Designing a minibinder against a Chitinibacteraceae lysozyme

The target was a lysozyme from Chitinibacteraceae, possibly one domain of it: MAKLNAKTIAATVATLSLAATMLVKPFEGKRNVTYLDPIGIPTACYGHTGPTVRVGQVNTDAQCNALLEVDLASALADVDRCTPNLATSPRAAFTSLAFNIGGAKYCASSLAKKANAGDLRGACAELSRWVYAAGKPLNGLIKRRAAERAICEQDMHRRSG

The starting design was a 63-residue minibinder: MTMIAAKKDGRYEYFALNDDLTLRRVSKKEFDDLVKEYGEEPAIFEEYRLFKLAMIYVAHLKQ

Predicted starting complex, target first:
Amino acid sequence: MAKLNAKTIAATVATLSLAATMLVKPFEGKRNVTYLDPIGIPTACYGHTGPTVRVGQVNTDAQCNALLEVDLASALADVDRCTPNLATSPRAAFTSLAFNIGGAKYCASSLAKKANAGDLRGACAELSRWVYAAGKPLNGLIKRRAAERAICEQDMHRRSG
Amino acid sequence: MTMIAAKKDGRYEYFALNDDLTLRRVSKKEFDDLVKEYGEEPAIFEEYRLFKLAMIYVAHLKQ
Repeated sequence: MAKLNAKTIAATVATLSLAATMLVKPFEGKRNVTYLDPIGIPTACYGHTGPTVRVGQVNTDAQCNALLEVDLASALADVDRCTPNLATSPRAAFTSLAFNIGGAKYCASSLAKKANAGDLRGACAELSRWVYAAGKPLNGLIKRRAAERAICEQDMHRRSG
Repeated sequence: MTMIAAKKDGRYEYFALNDDLTLRRVSKKEFDDLVKEYGEEPAIFEEYRLFKLAMIYVAHLKQ
């Protein structure tokens, strides 16, 4: 793990902001009343799940935003633990994936393996594999993974001075 | 050690983040003394929610 300092902490906030505004909020939708997702998991707000989430619970907008912030910070910590030293754009894209599929699946993924082997373009391409729920490909996930891949790759053609 | 200032309701609160990732609130005087002692730029958060997000991230790194 890279040493934590003021610059690293500031970059973390930028990464979380990018993931939230460009990737998670556009694709998760917000539901203040807890519901069942397509595979029967009680789901709140911007896709929050866990043992305390009960179908029929009502959350305020403030509660939904707080849940999202916690989940994104947790997801980014998992990404940085498993795939250290990522630049902001791939870091944000992979955080969006980890938020959606969970840190354990992210860390065990071939995506994470490729990133750690230095094959970042290959890691970005692996995002396209994560399009299934309950054994079926979902168009919403296909669109979401494509958006994540676009963010992942946005700086790869950049010429530095 | 990382020194952190975060703005809450128009006023800064000051913190020291140890290398073991434990967070301690400190006075402005202690903050200034620590910044001088360690000679490192502090992290400045102009929005308290962003400071909280960063500290949630740090808490998960400790796990």

The site comprised a largely nonpolar helical stretch of the target from Ala6 to Leu16, the loop just before it, and a helical face from Glu69 to Arg81. The binder met it with its second helix and several strand residues. All structures and binding effects here were computed, and none was measured. Each variant was built on the running best and compared with it, and changes were always in the binder.

The first variant changed Phe45 to Asp and Ala54 to Gly. Phe45, on a strand, had packed against the target's Ile9 and Val13, which the helical Ala54 grazed. The model predicted greatly impaired binding. No reliable pose emerged. Aspartate probably suited this nonpolar patch poorly, and glycine may have loosened the helix.

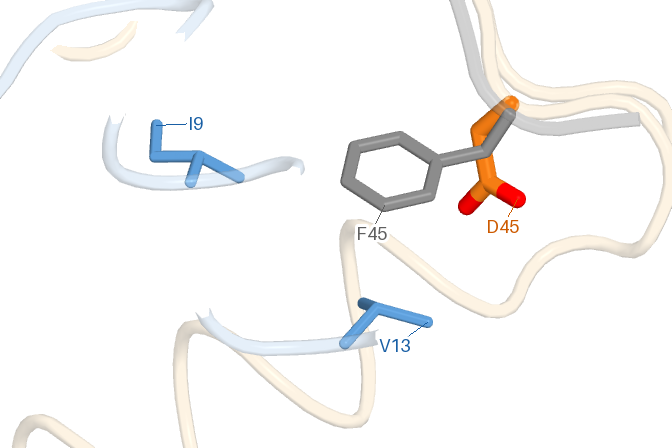
Phe45 to Asp, overlaid on the earlier pose near the target's Ile9 and Val13, with the old side chain gray, the new one orange and target residues blue. Dashes in these pictures mark polar contacts in a single prediction; only those that persist from model to model count as bonds in the text.

Leu53 to Lys was paired with Leu61 to Ala. In the second helix, Leu53 had touched the target's Glu69, and Leu61 its Met1, Leu4 and Ala77. In silico, affinity fell. The binder could not be placed with confidence, though lost nonpolar packing was a plausible cause.

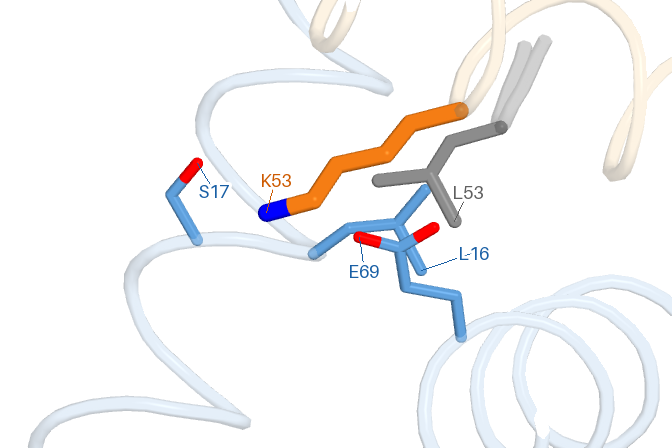
Leu53 to Lys, with the target's Leu16, Ser17 and Glu69.

Next came Ser27 to Thr and His60 to Phe. Ser27, in a loop, had no steady target contact, while the helical His60 lay against the target's Ser74 and Ala77. The computed verdict was strongly stabilizing for binding, and both changes entered the running best. Phe60 covered the target's Val70, Ala73 and Ser74 and made a backbone hydrogen bond with Arg81. Thr27 stayed off the interface, so the nonpolar ring was the likelier contributor, though it was not tested alone.

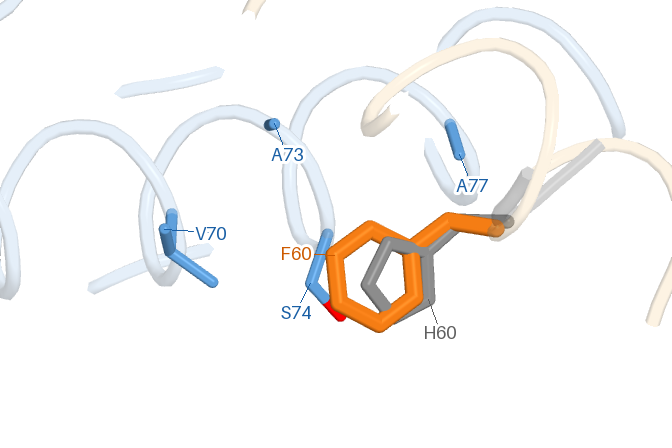
His60 to Phe, with the target's Val70, Ala73, Ser74 and Ala77.

Arg49 to Pro came with Phe60 to Arg. Arg49, in the second helix, had formed a salt bridge with the target's Glu69, and Phe60 had covered Val70, Ala73 and Ser74. In the model, this looked like a major downgrade. Pro49 lost the bridge and may have strained the helix. Arg60 paired with the target's Asp78 but also approached the like charge of Arg81.

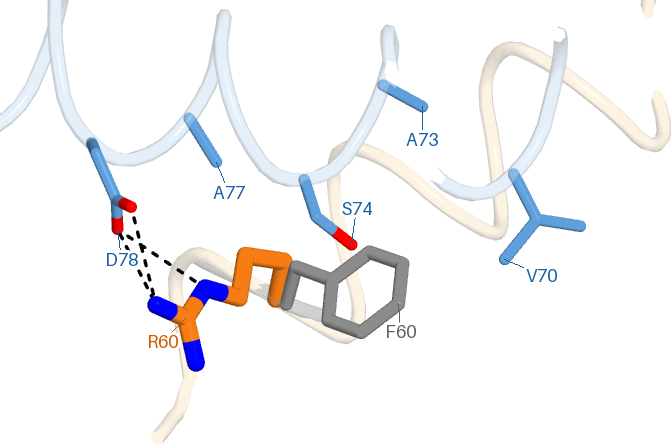
Phe60 to Arg, with the target's Val70, Ala73, Ser74, Ala77 and Asp78.

Another variant combined Phe45 to Pro with Tyr57 to Val. Phe45 had rested on the target's Ile9. Tyr57, in the second helix, had contacted Thr12, Leu76, Ala77 and Asp80, hydrogen bonding to the last. The variant was expected to bind far less avidly. It had no dependable pose. Valine lacks tyrosine's reach and hydroxyl, and proline disrupts strands, so either could have been responsible.

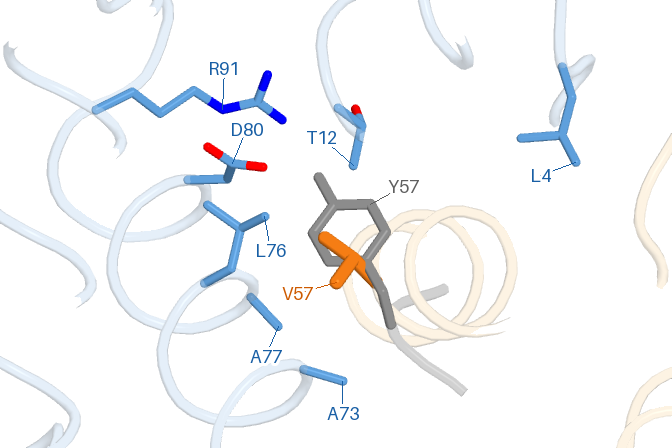
Tyr57 to Val, with target residues including Thr12, Leu76, Ala77 and Asp80.

Thr2 to Val accompanied Leu53 to Met. Thr2, on the first strand, had touched the target's Asn5, Ala6 and Ile9, and Leu53 its Leu16 and Glu69. The model indicated improved binding, and both changes were kept. Val2 met the target's Leu4, Asn5 and Ile9, while Met53 retained leucine's partners. Replacing a hydroxyl with a methyl may have suited the nonpolar surroundings, or flexible methionine may have fitted more snugly.

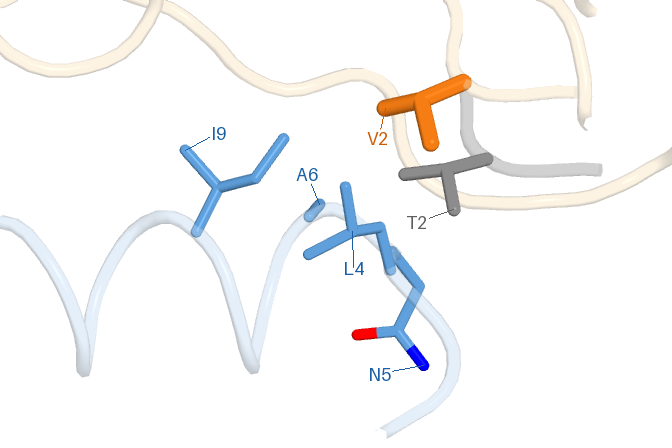
Thr2 to Val, with the target's Leu4, Asn5, Ala6 and Ile9.

Leu61 to Phe altered a residue near the helix end that had touched the target's Met1 and Ala77. The calculation pointed to lower affinity. The ring reached the target's Ala2, Leu4, Ala77, Asp80 and Arg81, but the binder's Val2, Arg49 and Ile56 lost some packing. The extra bulk may have shifted the binder at the expense of other contacts.

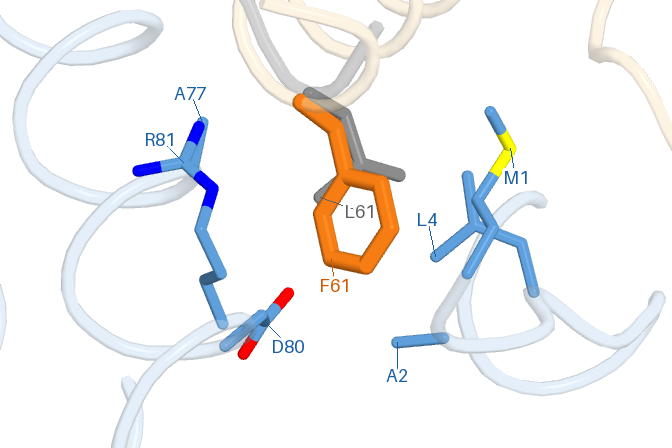
Leu61 to Phe, with the target's Met1, Ala2, Leu4, Ala77, Asp80 and Arg81.

Pro42 to Ala and Gln63 to Gly changed loop residues that had only brushed the target's Ala6 and Arg81, respectively. The predicted effect was destabilizing for binding. Ala42 still brushed Ala6, and Gly63 had no steady contact. These small differences did not explain the result.

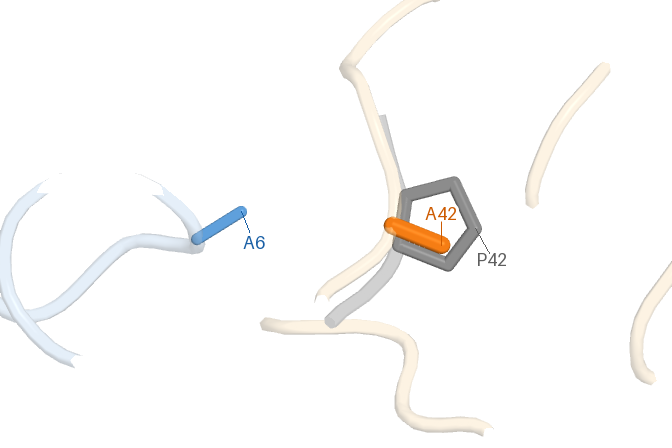
Pro42 to Ala, with the target's Ala6.

Val2 to Leu was tried with Leu17 to Lys. Val2 had packed on the target's Leu4, Asn5 and Ile9, and Leu17, on the second strand, had skimmed Leu4 and Ile9. Computationally, the pair looked like a downgrade. Leu2 kept the same partners and Lys17 lay against the target's Leu4. A charge beside that nonpolar side chain may have been costly, but the contacts gave no clear answer.

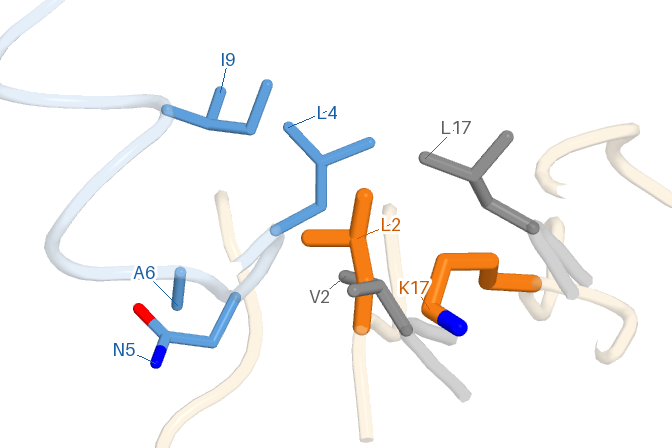
Val2 to Leu and Leu17 to Lys, with the target's Leu4, Asn5, Ala6 and Ile9.

Ile56 to Leu went with Phe60 to Ser. Both helical residues had packed against the target's Val70 and Ala73, with Phe60 also on Ser74. The variant was predicted to bind much as before and was not adopted. Leu56 moved toward the target's Glu69 and Val70, and Ser60 made only light contact. The ring was apparently dispensable here, unless Leu56 compensated for it.

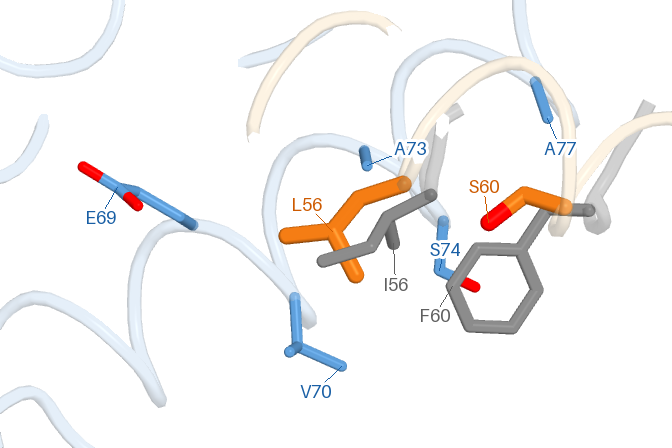
Phe60 to Ser and Ile56 to Leu, with the target's Glu69, Val70, Ala73, Ser74 and Ala77.

Ala43 to Arg was combined with Phe60 to Glu. Ala43, on the fourth strand, had sat against the target's Ala6, and Phe60 against Val70, Ala73 and Ser74. Modelled binding was severely impaired. No convincing pose was found. Both changes brought charge to largely nonpolar contacts, and arginine may also have been too large.

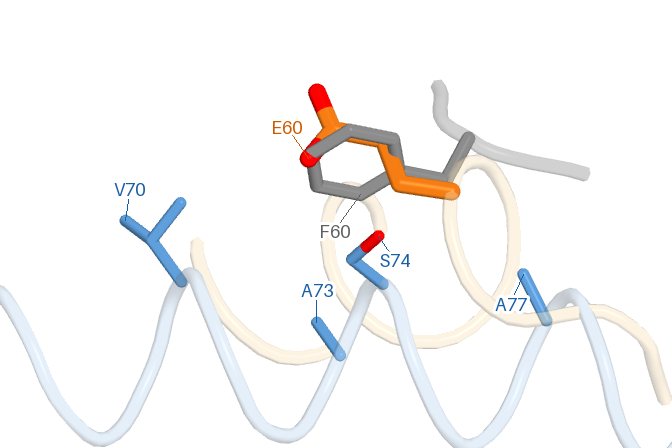
Phe60 to Glu, overlaid on the earlier pose near the target's Val70, Ala73, Ser74 and Ala77.

Arg49 to Glu and Ile56 to Lys replaced the salt bridge partner of the target's Glu69 and a residue packed on its Val70 and Ala73. In silico, affinity dropped sharply. Glu49 now sat near the like charge of Glu69. Lys56 formed its own bridge to Glu69 but left Ala73, and the new bridge apparently could not offset the repulsion and altered packing.

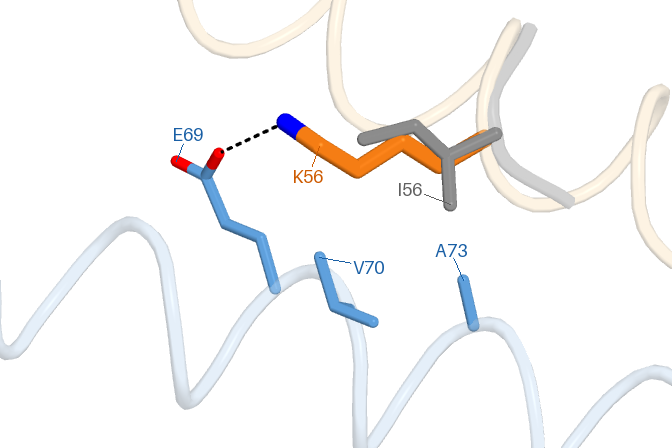
Ile56 to Lys, with the target's Glu69, Val70 and Ala73.

Glu40 to Asp shortened a loop residue with no steady target contact. The computed verdict was roughly neutral, and the running best stood. Asp40 kept the charge and likewise stayed clear of the target.

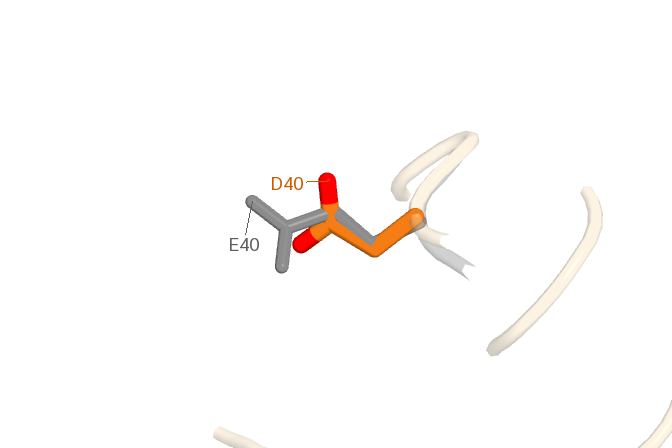
Glu40 to Asp, with no target residue close enough to draw.

Leu21 to Phe and Ala43 to Ile enlarged two strand residues. Leu21 had grazed the target's Met1 and Leu4, and Ala43 had packed on Ala6. In the model, this looked like a steep downgrade. Phe21 packed on Leu4 and Ile43 on Ala6 and Ile9, but the binder's Phe45 lost Ile9, and its Val2 and Arg49 also lost packing. The bulkier residues may have displaced their neighbours.

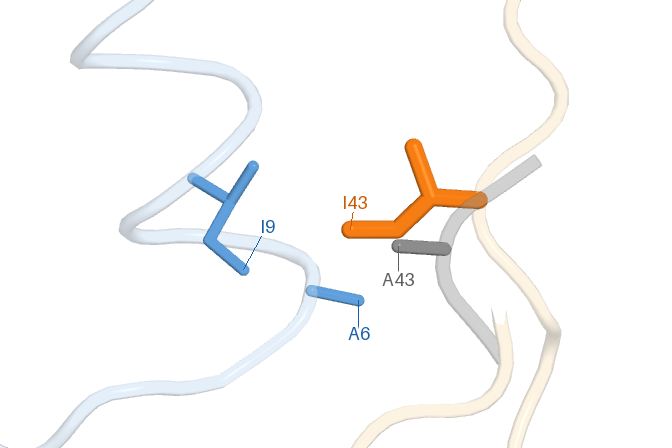
Ala43 to Ile, with the target's Ala6 and Ile9.

Ala54 to Leu enlarged a helical residue that had lightly touched the target's Ile9 and Val13. The variant was expected to bind more avidly and became the running best. Leu54 packed on Ile9, while the binder's Ala43 gained Ile9 and its Phe45 gained Val13, although Val2 lost the target's Leu4. Leucine probably filled spare room on this nonpolar patch.

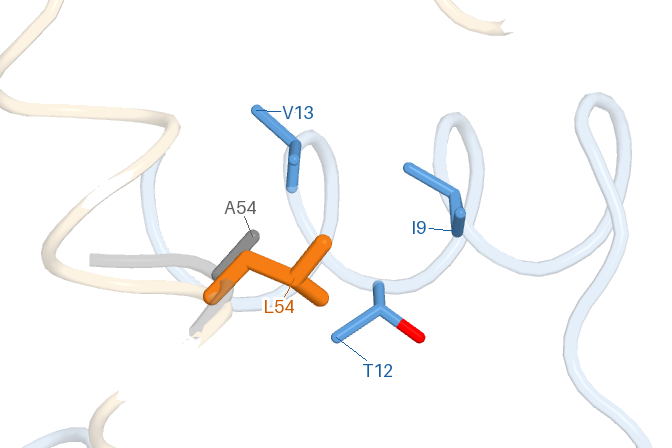
Ala54 to Leu, with the target's Ile9, Thr12 and Val13.

Glu13 to Leu and Ile44 to Tyr changed strand residues without steady target contacts. Predicted binding was essentially unaltered, and neither was kept. Both new side chains also stayed off the target, which probably explained the result.

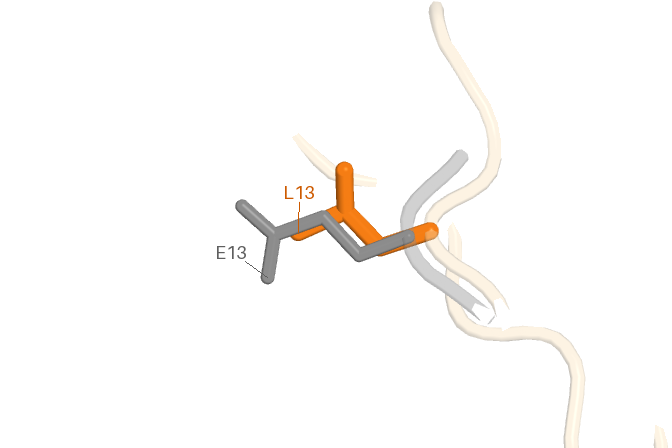
Glu13 to Leu, with no target residue within drawing range.

Pro42 to Ser was joined by Met53 to Gln. Pro42 had brushed the target's Ala6, and Met53 had packed on Leu16, Glu69 and Leu72. The calculation gave much lower affinity. Ser42 still brushed Ala6, while Gln53 hydrogen bonded to the Glu69 backbone but lost Leu72. The binder's Ala43 and Phe45 also lost packing. An amide may have suited the leucines poorly, or removing proline may have unsettled the adjoining strand.

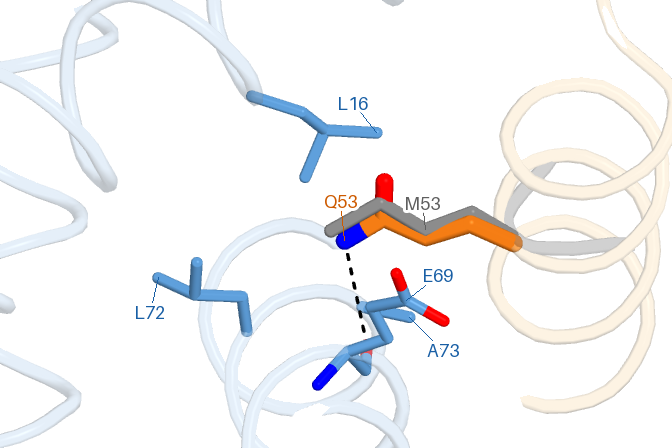
Met53 to Gln, with the target's Leu16, Glu69, Leu72 and Ala73.

The overall best design carried Thr2 to Val, Ser27 to Thr, Leu53 to Met, Ala54 to Leu and His60 to Phe. It had a confidently modelled interface and was predicted to bind far better than the start.

Its sequence was: MVMIAAKKDGRYEYFALNDDLTLRRVTKKEFDDLVKEYGEEPAIFEEYRLFKMLMIYVAFLKQ

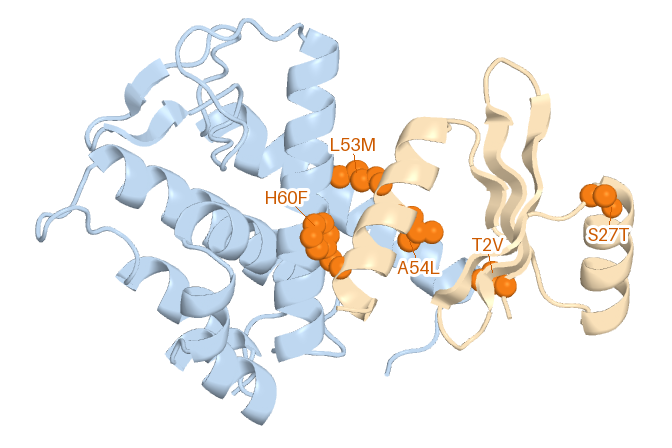
The final complex, with the target pale blue, the binder pale orange and side chains differing from the start as orange spheres.

The predictions favored nonpolar packing on the target's Ile9 and Val13, supplied by the binder's Phe45 and Leu54 with help from Val2, Leu50 and a small Ala43. Met53 suited the target's Leu16 and Leu72. Two polar anchors persisted: the binder's Arg49 paired with the target's Glu69, and Tyr57 packed across both target helices and hydrogen bonded to Asp80. The binder's Ile56 and Phe60 covered the target's Val70 and Ala73, though leucine and serine together did about as well.

The predictions disfavored charged or polar replacements at binder positions 43, 45 and 53, charge at 60, an acid facing the target's Glu69, proline in the contacting strand or helix, and loss of the binder's Pro42. Most of this evidence came from paired changes, so individual blame remained uncertain. Added bulk was favored at position 54, where there seemed to be room, but not at 61 or at 21 and 43 together, where new contacts came at the cost of existing ones.